Side-chain preferences of a minibinder against a RidA family protein

An arginine projects from a helix of the target, a RidA family protein from Candidatus Bipolaricaulota, in a site that also includes several prolines and acidic residues. A 79-residue minibinder lies against this surface with two helices. All structures and binding outcomes described here come from computational prediction, and none has been measured in an experiment.

Target sequence: MNGKRKAIVPPGIHTAGPYSPAIRAGDFLFVSGQIPVGPSGELVRGGIEDQARQCLENLRAVLSAAGADFPHLVKVTIYLTDMGDFDAVNRIYAEYFDLEPPARACVQVGALPKGARLEIEALAYLGD

Starting binder sequence: SREAELRQFIAALREHIRLRKAVFNKLKRKYLRRIADGDVGDEDKEETRQRLEKLKASFNRSIAINNRYIAELQAELAQ

Predicted starting complex, target first:
């Protein structure tokens, strides 16, 4: 039974592989990991704070295409190539959430696509 | 062509802004209704006001980022 499953594709996004930007299944939205690429698909220049902000704005673009925003997030996973960036990423991250932020994990990994310094994966709940 | 690509990027950014405004307005109306609700206590109303102010600030930053990208792309298109 697959009647409630739908891919969500933000404006101007074309995936290069076998994945969707997000999948809505019933009241849940599963969002693919976002890396800090700008409108042209290239990584933004600048330090980790610029990359964190772009990554979160890319996440917002996917959420908005599903009629959602950061208050709908229930789980976030942050992948870093250097855990030393944690505090800087946290400072930017805090700008996007209110008094009830989602559950979160943050882990260090060996590498990320395109040489990104962070990637953010998320799960949203769209029910009331 | 590069010109066609730039126009497509600008169009996508404008659609992102439209979608963001729609979601922002929906959430803003929800928070305003809660603030005005006679059955909601004062502490909860104040918390909701704080959430609304963060939502507004975040929305304004997001729109500014997208508008900056549009201006940069328009400048490149004009060359």
């Amino acid at each position: 039974m697959n009647g409630k499953r739908k891919a969500i594709v933000p404006p101007g996004i074309h995936t290069a592989g076998p994945y969707s930007p997000a999948i809505r299944a019933g009241d849940f939205l599963f969002v693919s990991g976002q890396i800090p690429v700008g409108p042209s698909g290239e990584l933004v220049r600048g330090g980790i704070e610029d990359q964190a902000r772009q990554c979160l704005e890319n996440l917002r673009a996917v959420l908005s295409a599903a009629g959602a925003d950061f208050p709908h997030l229930v789980k976030v996973t942050i992948y870093l190539t250097d855990m030393g960036d944690f505090d800087a990423v946290n400072r930017i991250y805090a700008e996007y959430f209110d008094l009830e932020p989602p559950a979160r994990a943050c882990v260090q990994v060996g590498a990320l696509p395109k040489g990104a310094r962070l990637e953010i994966e998320a799960l949203a709940y769209l029910g009331d | 062509s590069r010109e066609a690509e730039l126009r497509q990027f600008i169009a996508a950014l404008r659609e992102h802004i439209r979608l963001r405004k729609a979601v922002f307005n929906k959430l803003k109306r929800k928070y305003l209704r809660r603030i005005a609700d006679g059955d909601v206590g004062d502490e909860d109303k104040e918390e909701t006001r704080q959430r609304l102010e963060k939502l507004k600030a975040s929305f304004n930053r997001s729109i500014a980022i997208n508008n900056r990208y549009i201006a940069e792309l328009q400048a490149e298109l004009a060359q």

Each variant mutates the working design, initially the starting binder, and is compared with it. Mutations carry forward only where stated.

Phe9Met/Arg61His leaves predicted affinity about the same. Binder residue 9 shifts its contact from the target's Ser40 to Pro39. On the second helix, Arg61 forms a salt bridge with target Glu95 but sits near the positive Arg53, whereas histidine hydrogen bonds to that arginine. The loss and gain may offset each other.

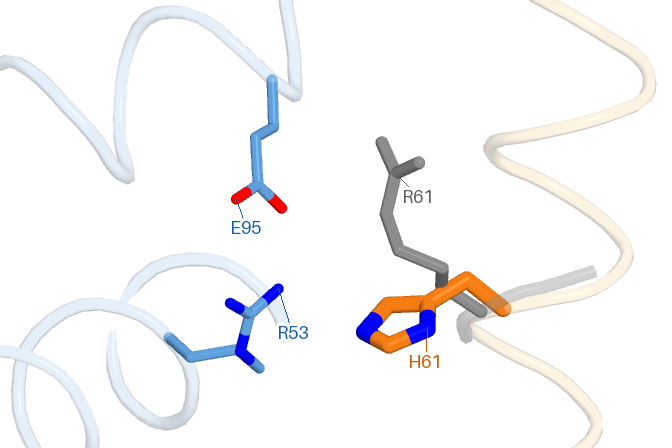
Arg61His near target Arg53 and Glu95, with the old side chain in gray, the new one in orange and target residues in blue. Here and below, any dashes link polar atoms that lie close in one sampled model; the description keeps to bonds found in a majority of the models.

His16Ile/Arg20His gives much higher predicted affinity and becomes the working design. On the first helix, Ile16 keeps nonpolar contact with target Pro11 and Ala61, giving up contact with Pro10 and a backbone hydrogen bond. His20 loses the arginine's salt bridge to target Glu57 but still rests against Arg60, without placing a full positive charge beside it. Relief of repulsion may contribute, although neither mutation is tested alone.

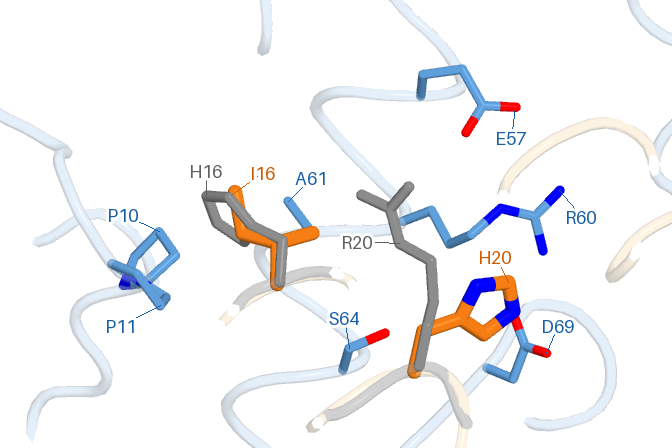
His16Ile and Arg20His among target residues including Pro11, Glu57, Arg60 and Ala61.

With Leu19Glu/His20Lys, predicted affinity is essentially unchanged. Glu19 touches target Pro11, Ser64 and Ala65 just as leucine does. Lys20 restores a salt bridge to target Glu57 while staying against Arg60, so a positive charge at position 20 is not necessarily costly.

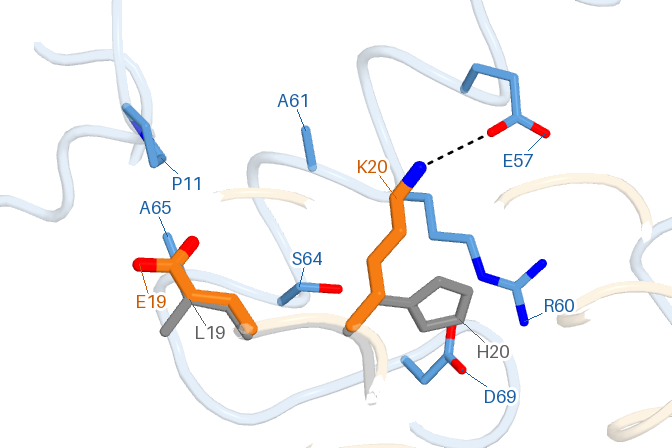
Leu19Glu and His20Lys beside target residues including Pro11, Glu57, Arg60, Ser64 and Ala65.

Glu47Arg/Leu73Phe raises predicted affinity, and both mutations are carried forward. Near the start of the second helix, Arg47 keeps the contact with target Leu99 and adds a salt bridge to Glu100, a sensible match for an acidic loop. Toward the other end, Phe73 reaches target Pro39, where leucine has no lasting contact. Either or both could account for the gain.

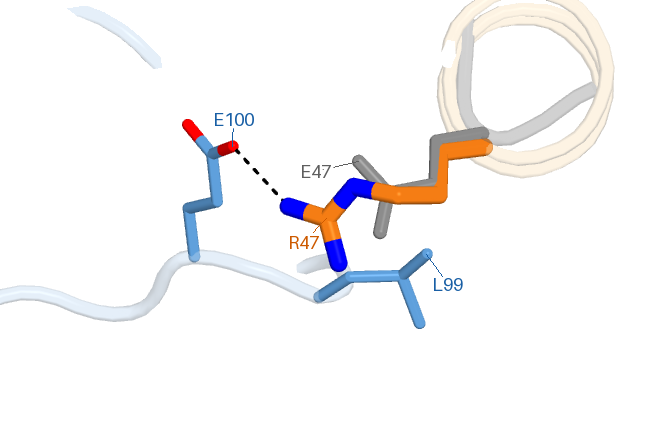
Glu47Arg next to target Leu99 and Glu100.

Arg61Lys makes little difference to predicted affinity. Lysine loses the hydrogen bond to the backbone of target Glu95 but keeps the salt bridge and remains close to target Arg53. The similar arrangement of charges probably explains the tolerance.

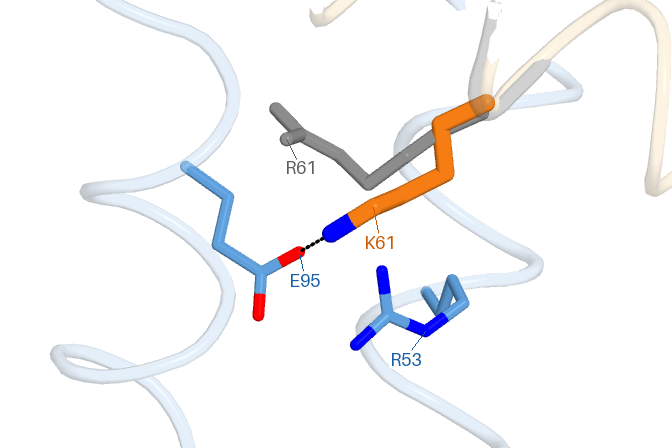
Arg61Lys with target Arg53 and Glu95.

For Ile16Gln, predicted affinity stays level. Glutamine lies against target Pro11 and Ala61, as isoleucine does, and adds a hydrogen bond to the Pro11 backbone, while the binder's Arg51 loses its salt bridge to target Glu100. Position 16 evidently need not be purely hydrophobic.

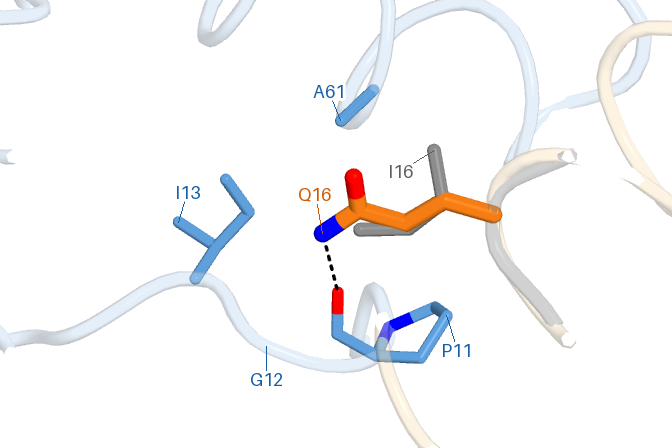
Ile16Gln beside target Pro11, Gly12, Ile13 and Ala61.

Phe9Met/Gly41Ser has no appreciable effect on predicted affinity. Met9 touches target Pro39 in addition to Ser40, suggesting that a flexible nonpolar chain can stand in for the ring. Position 41, in the binder's connecting loop, makes no persistent contact as either glycine or serine.

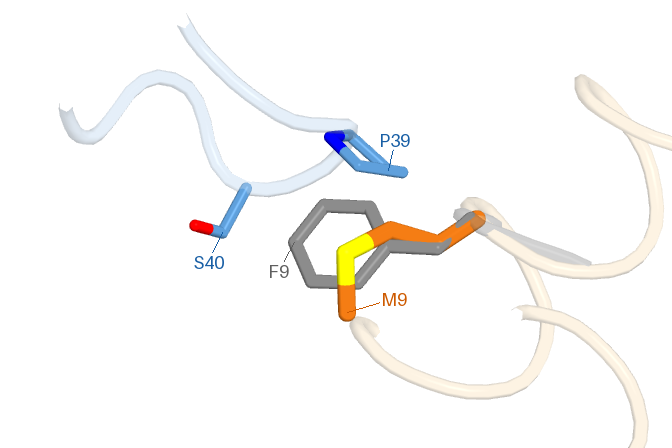
Phe9Met near target Pro39 and Ser40.

After Ala57Glu, predicted affinity is about the same. Neither side chain at this second-helix position engages the target consistently, which is probably why the added charge is tolerated.

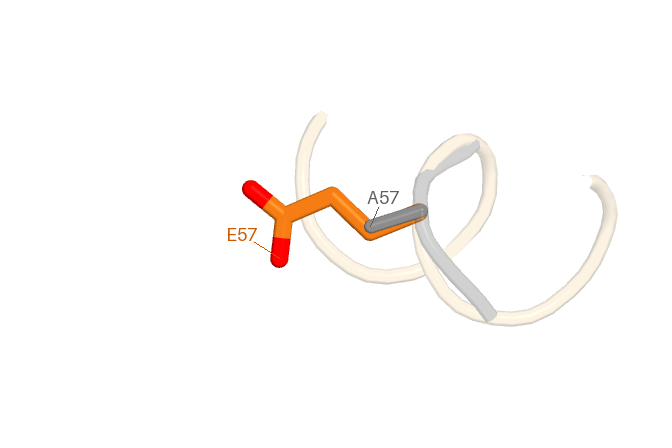
Ala57Glu on the binder, with no target residue near enough to be drawn.

Ala12Leu/Tyr69Thr gives much lower predicted affinity. Leu12 keeps the contact with target Pro11 and extends to Pro39, while the binder's Ile16 loses its hold on Pro11. Tyr69 lies against target Pro39 and hydrogen bonds to Gln54, and the short threonine does neither. Loss of the tyrosine and crowding by the leucine are both plausible causes.

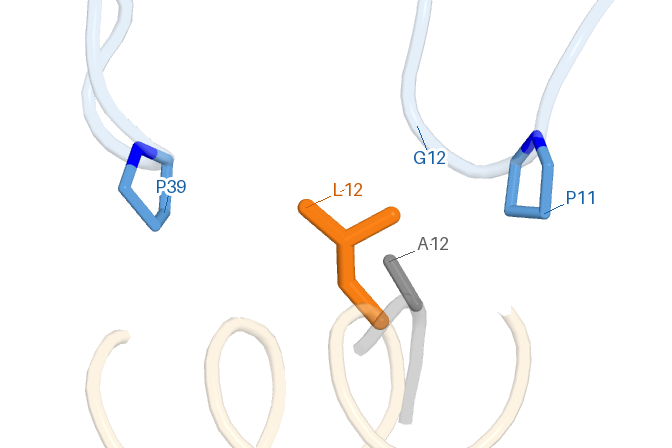
Ala12Leu with target Pro11, Gly12 and Pro39.

Ser62Asp lowers predicted affinity. This serine, midway along the second helix, hydrogen bonds to both Glu57 and Arg60 of the target. Aspartate forms a salt bridge with the arginine but brings a negative charge up to the glutamate. A neutral hydroxyl, able to donate and accept hydrogen bonds, appears better suited to this oppositely charged pair.

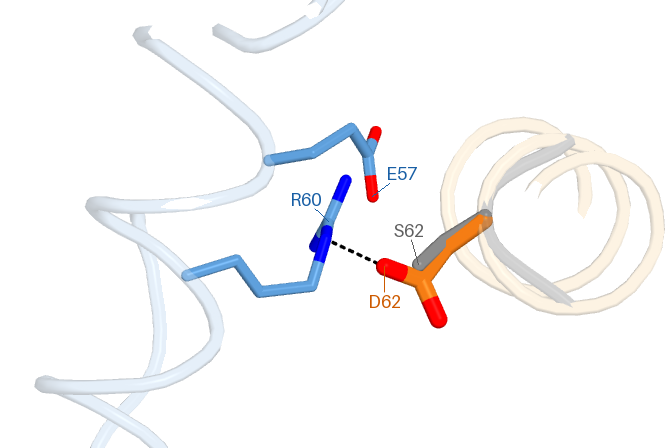
Ser62Asp beside target Glu57 and Arg60.

With Leu55Ile/Tyr69Gln, predicted affinity is lower. Ile55 preserves the leucine's contact with target Pro71, but Gln69 only grazes Pro39 and Gln54, and the binder's Leu13 also loses contact with Pro39. The missing ring and hydrogen bond of the tyrosine seem the likelier cause.

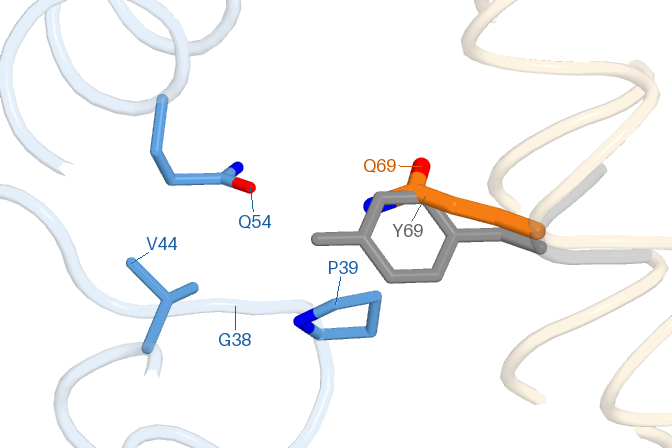
Tyr69Gln near target Gly38, Pro39, Val44 and Gln54.

Leu27Asn/Lys54Asp also results in lower predicted affinity. Leu27, on the first helix, sits against target Pro71 and His72, whereas asparagine makes only glancing contact with Asp69 and His72. Asp54 largely loses the lysine's contact with target Asp98 and presents a negative charge to an acidic loop. Both mutations could contribute.

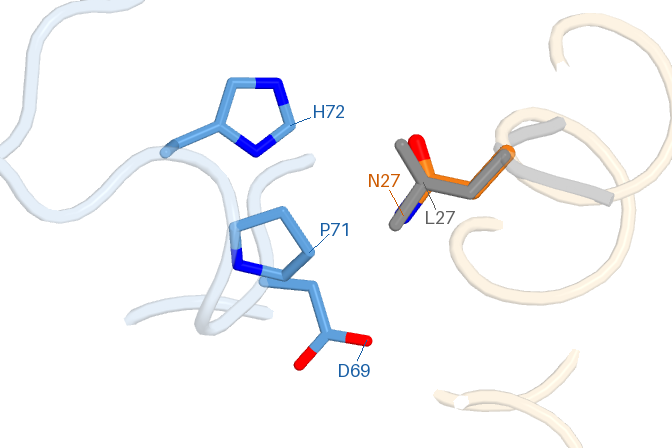
Leu27Asn with target Asp69, Pro71 and His72.

For Lys30His/Tyr69Ser, predicted affinity is lower than in the working design. Binder position 30 has no stable contact before or after the mutation. Ser69 gives up the tyrosine's interactions with target Pro39 and Gln54, presumably because its hydroxyl cannot reach as far, and this is the more probable source of the loss.

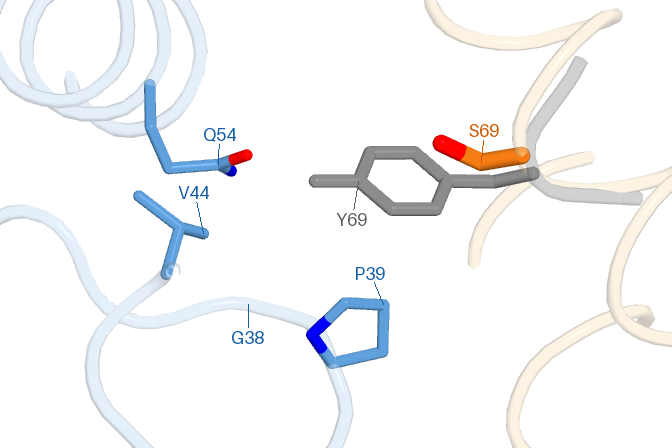
Tyr69Ser near target Gly38, Pro39, Val44 and Gln54.

Ser58Thr leaves predicted affinity roughly where it is. The serine's hydrogen bond to target Arg60 gives way to contact between threonine and target Tyr96. The binder's Lys54 gains a hydrogen bond to the target backbone as its Arg61 loses one, and these exchanges may cancel out.

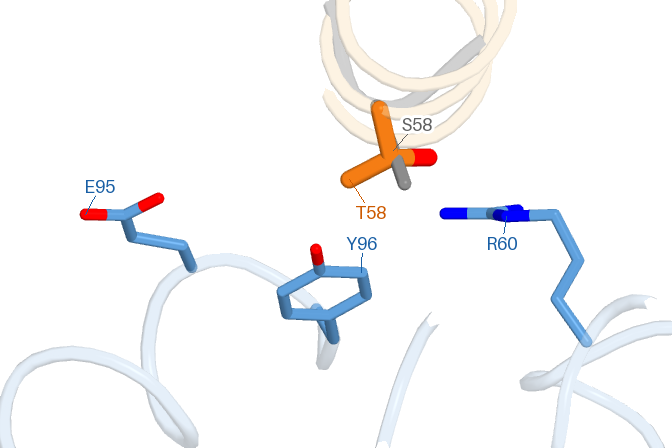
Ser58Thr among target Arg60, Glu95 and Tyr96.

Ile65Val/Phe73Leu yields lower predicted affinity. Ile65 lies along target Arg53 and Glu57, while the shorter valine scarcely reaches the glutamate. Returning to leucine at position 73 removes a contact with target Pro39, and the binder's Tyr69 loses that proline too. Both mutations thin the packing of the second helix, which probably explains the decline.

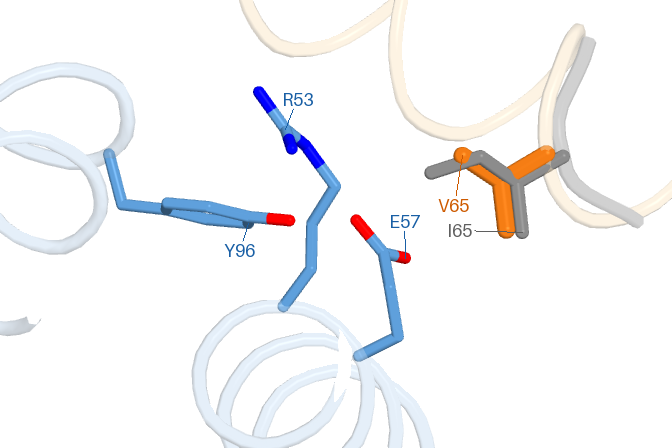
Ile65Val beside target Arg53, Glu57 and Tyr96.

Phe59Thr gives higher predicted affinity and joins the working design. Phenylalanine has no sustained contact with the target, whereas the threonine hydrogen bonds to target Arg60. On the first helix, the binder's His20 moves its hydrogen bond from target Arg60 to Ser64, and its Lys26 gains one to the backbone of target Gly67. The gain likely reflects the new polar partner for the arginine, perhaps helped by these adjustments.

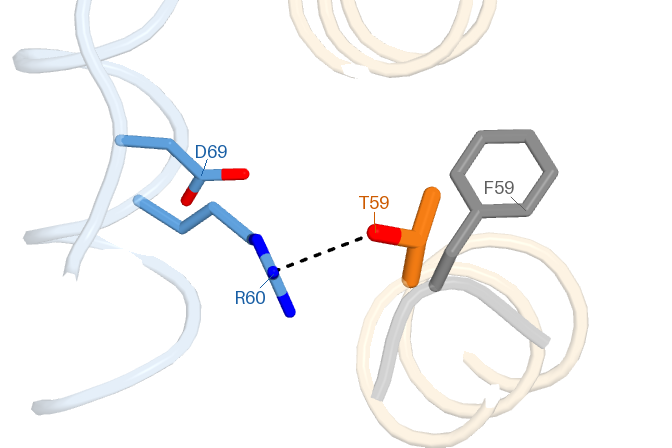
Phe59Thr with target Arg60 and Asp69.

With Phe9Ile/Tyr69Thr, predicted affinity is about the same, and the working design is retained. Ile9 touches target Pro39 as well as Ser40, while Thr69 loses the hydrogen bond to target Gln54 and only brushes Pro39. Isoleucine might compensate, or Thr59 might make the tyrosine less important. The contacts do not settle this, since Phe9 also reaches Pro39 in the earlier variants that lack the tyrosine.

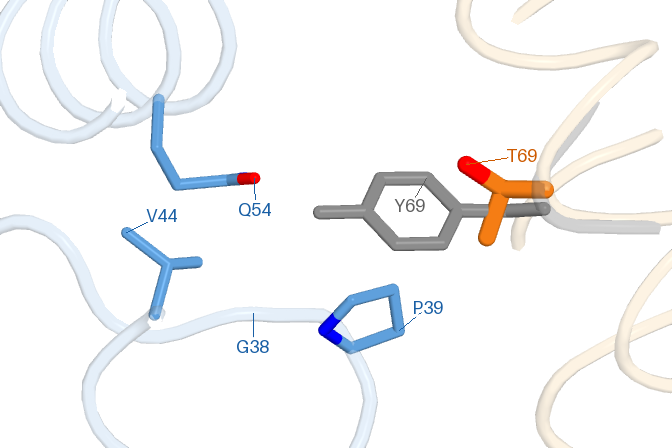
Tyr69Thr near target Gly38, Pro39, Val44 and Gln54.

The best design overall carries His16Ile/Arg20His/Glu47Arg/Phe59Thr/Leu73Phe. Its predicted affinity is much higher than that of the starting binder, and its interface is modelled with confidence.

Final binder sequence: SREAELRQFIAALREIIRLHKAVFNKLKRKYLRRIADGDVGDEDKERTRQRLEKLKASTNRSIAINNRYIAEFQAELAQ

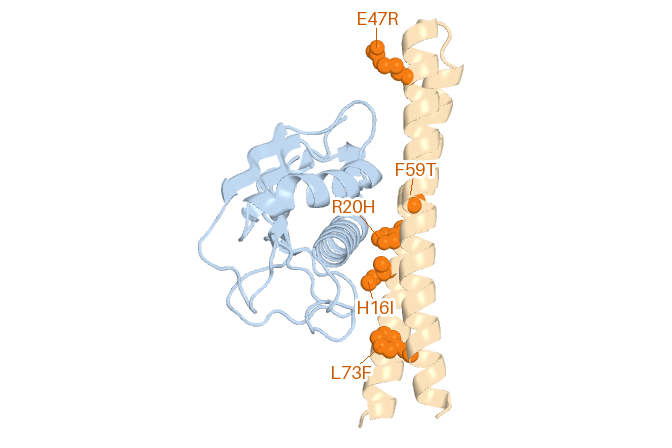
The final complex, with the target in pale blue, the binder in pale orange and side chains that differ from the start as orange spheres.

The predictions favor a binder that meets target Arg60 with small, neutral hydroxyl side chains at positions 58, 59 and 62. Serine and threonine both serve at 58, threonine is preferred to phenylalanine at 59, and aspartate is best avoided at 62, which also faces target Glu57. On the first helix, Ile16 with His20 is strongly favored over His16 with Arg20, although variants with glutamine at 16 or lysine at 20 do about as well.

Around this polar center, the predictions favor substantial nonpolar contact: binder Tyr69 and Phe73 on target Pro39, Ile65 along target Arg53 and Glu57, and Leu27 against target Pro71 and His72. Smaller or more polar replacements generally accompany lower predicted affinity, though all are tested in pairs and Thr69 is tolerated alongside Ile9 and Thr59. Facing the target's acidic loop from Asp98 to Glu100, the favored design has long basic side chains at 47, 51 and 54, and the paired mutations suggest avoiding acidic ones at 47 and 54.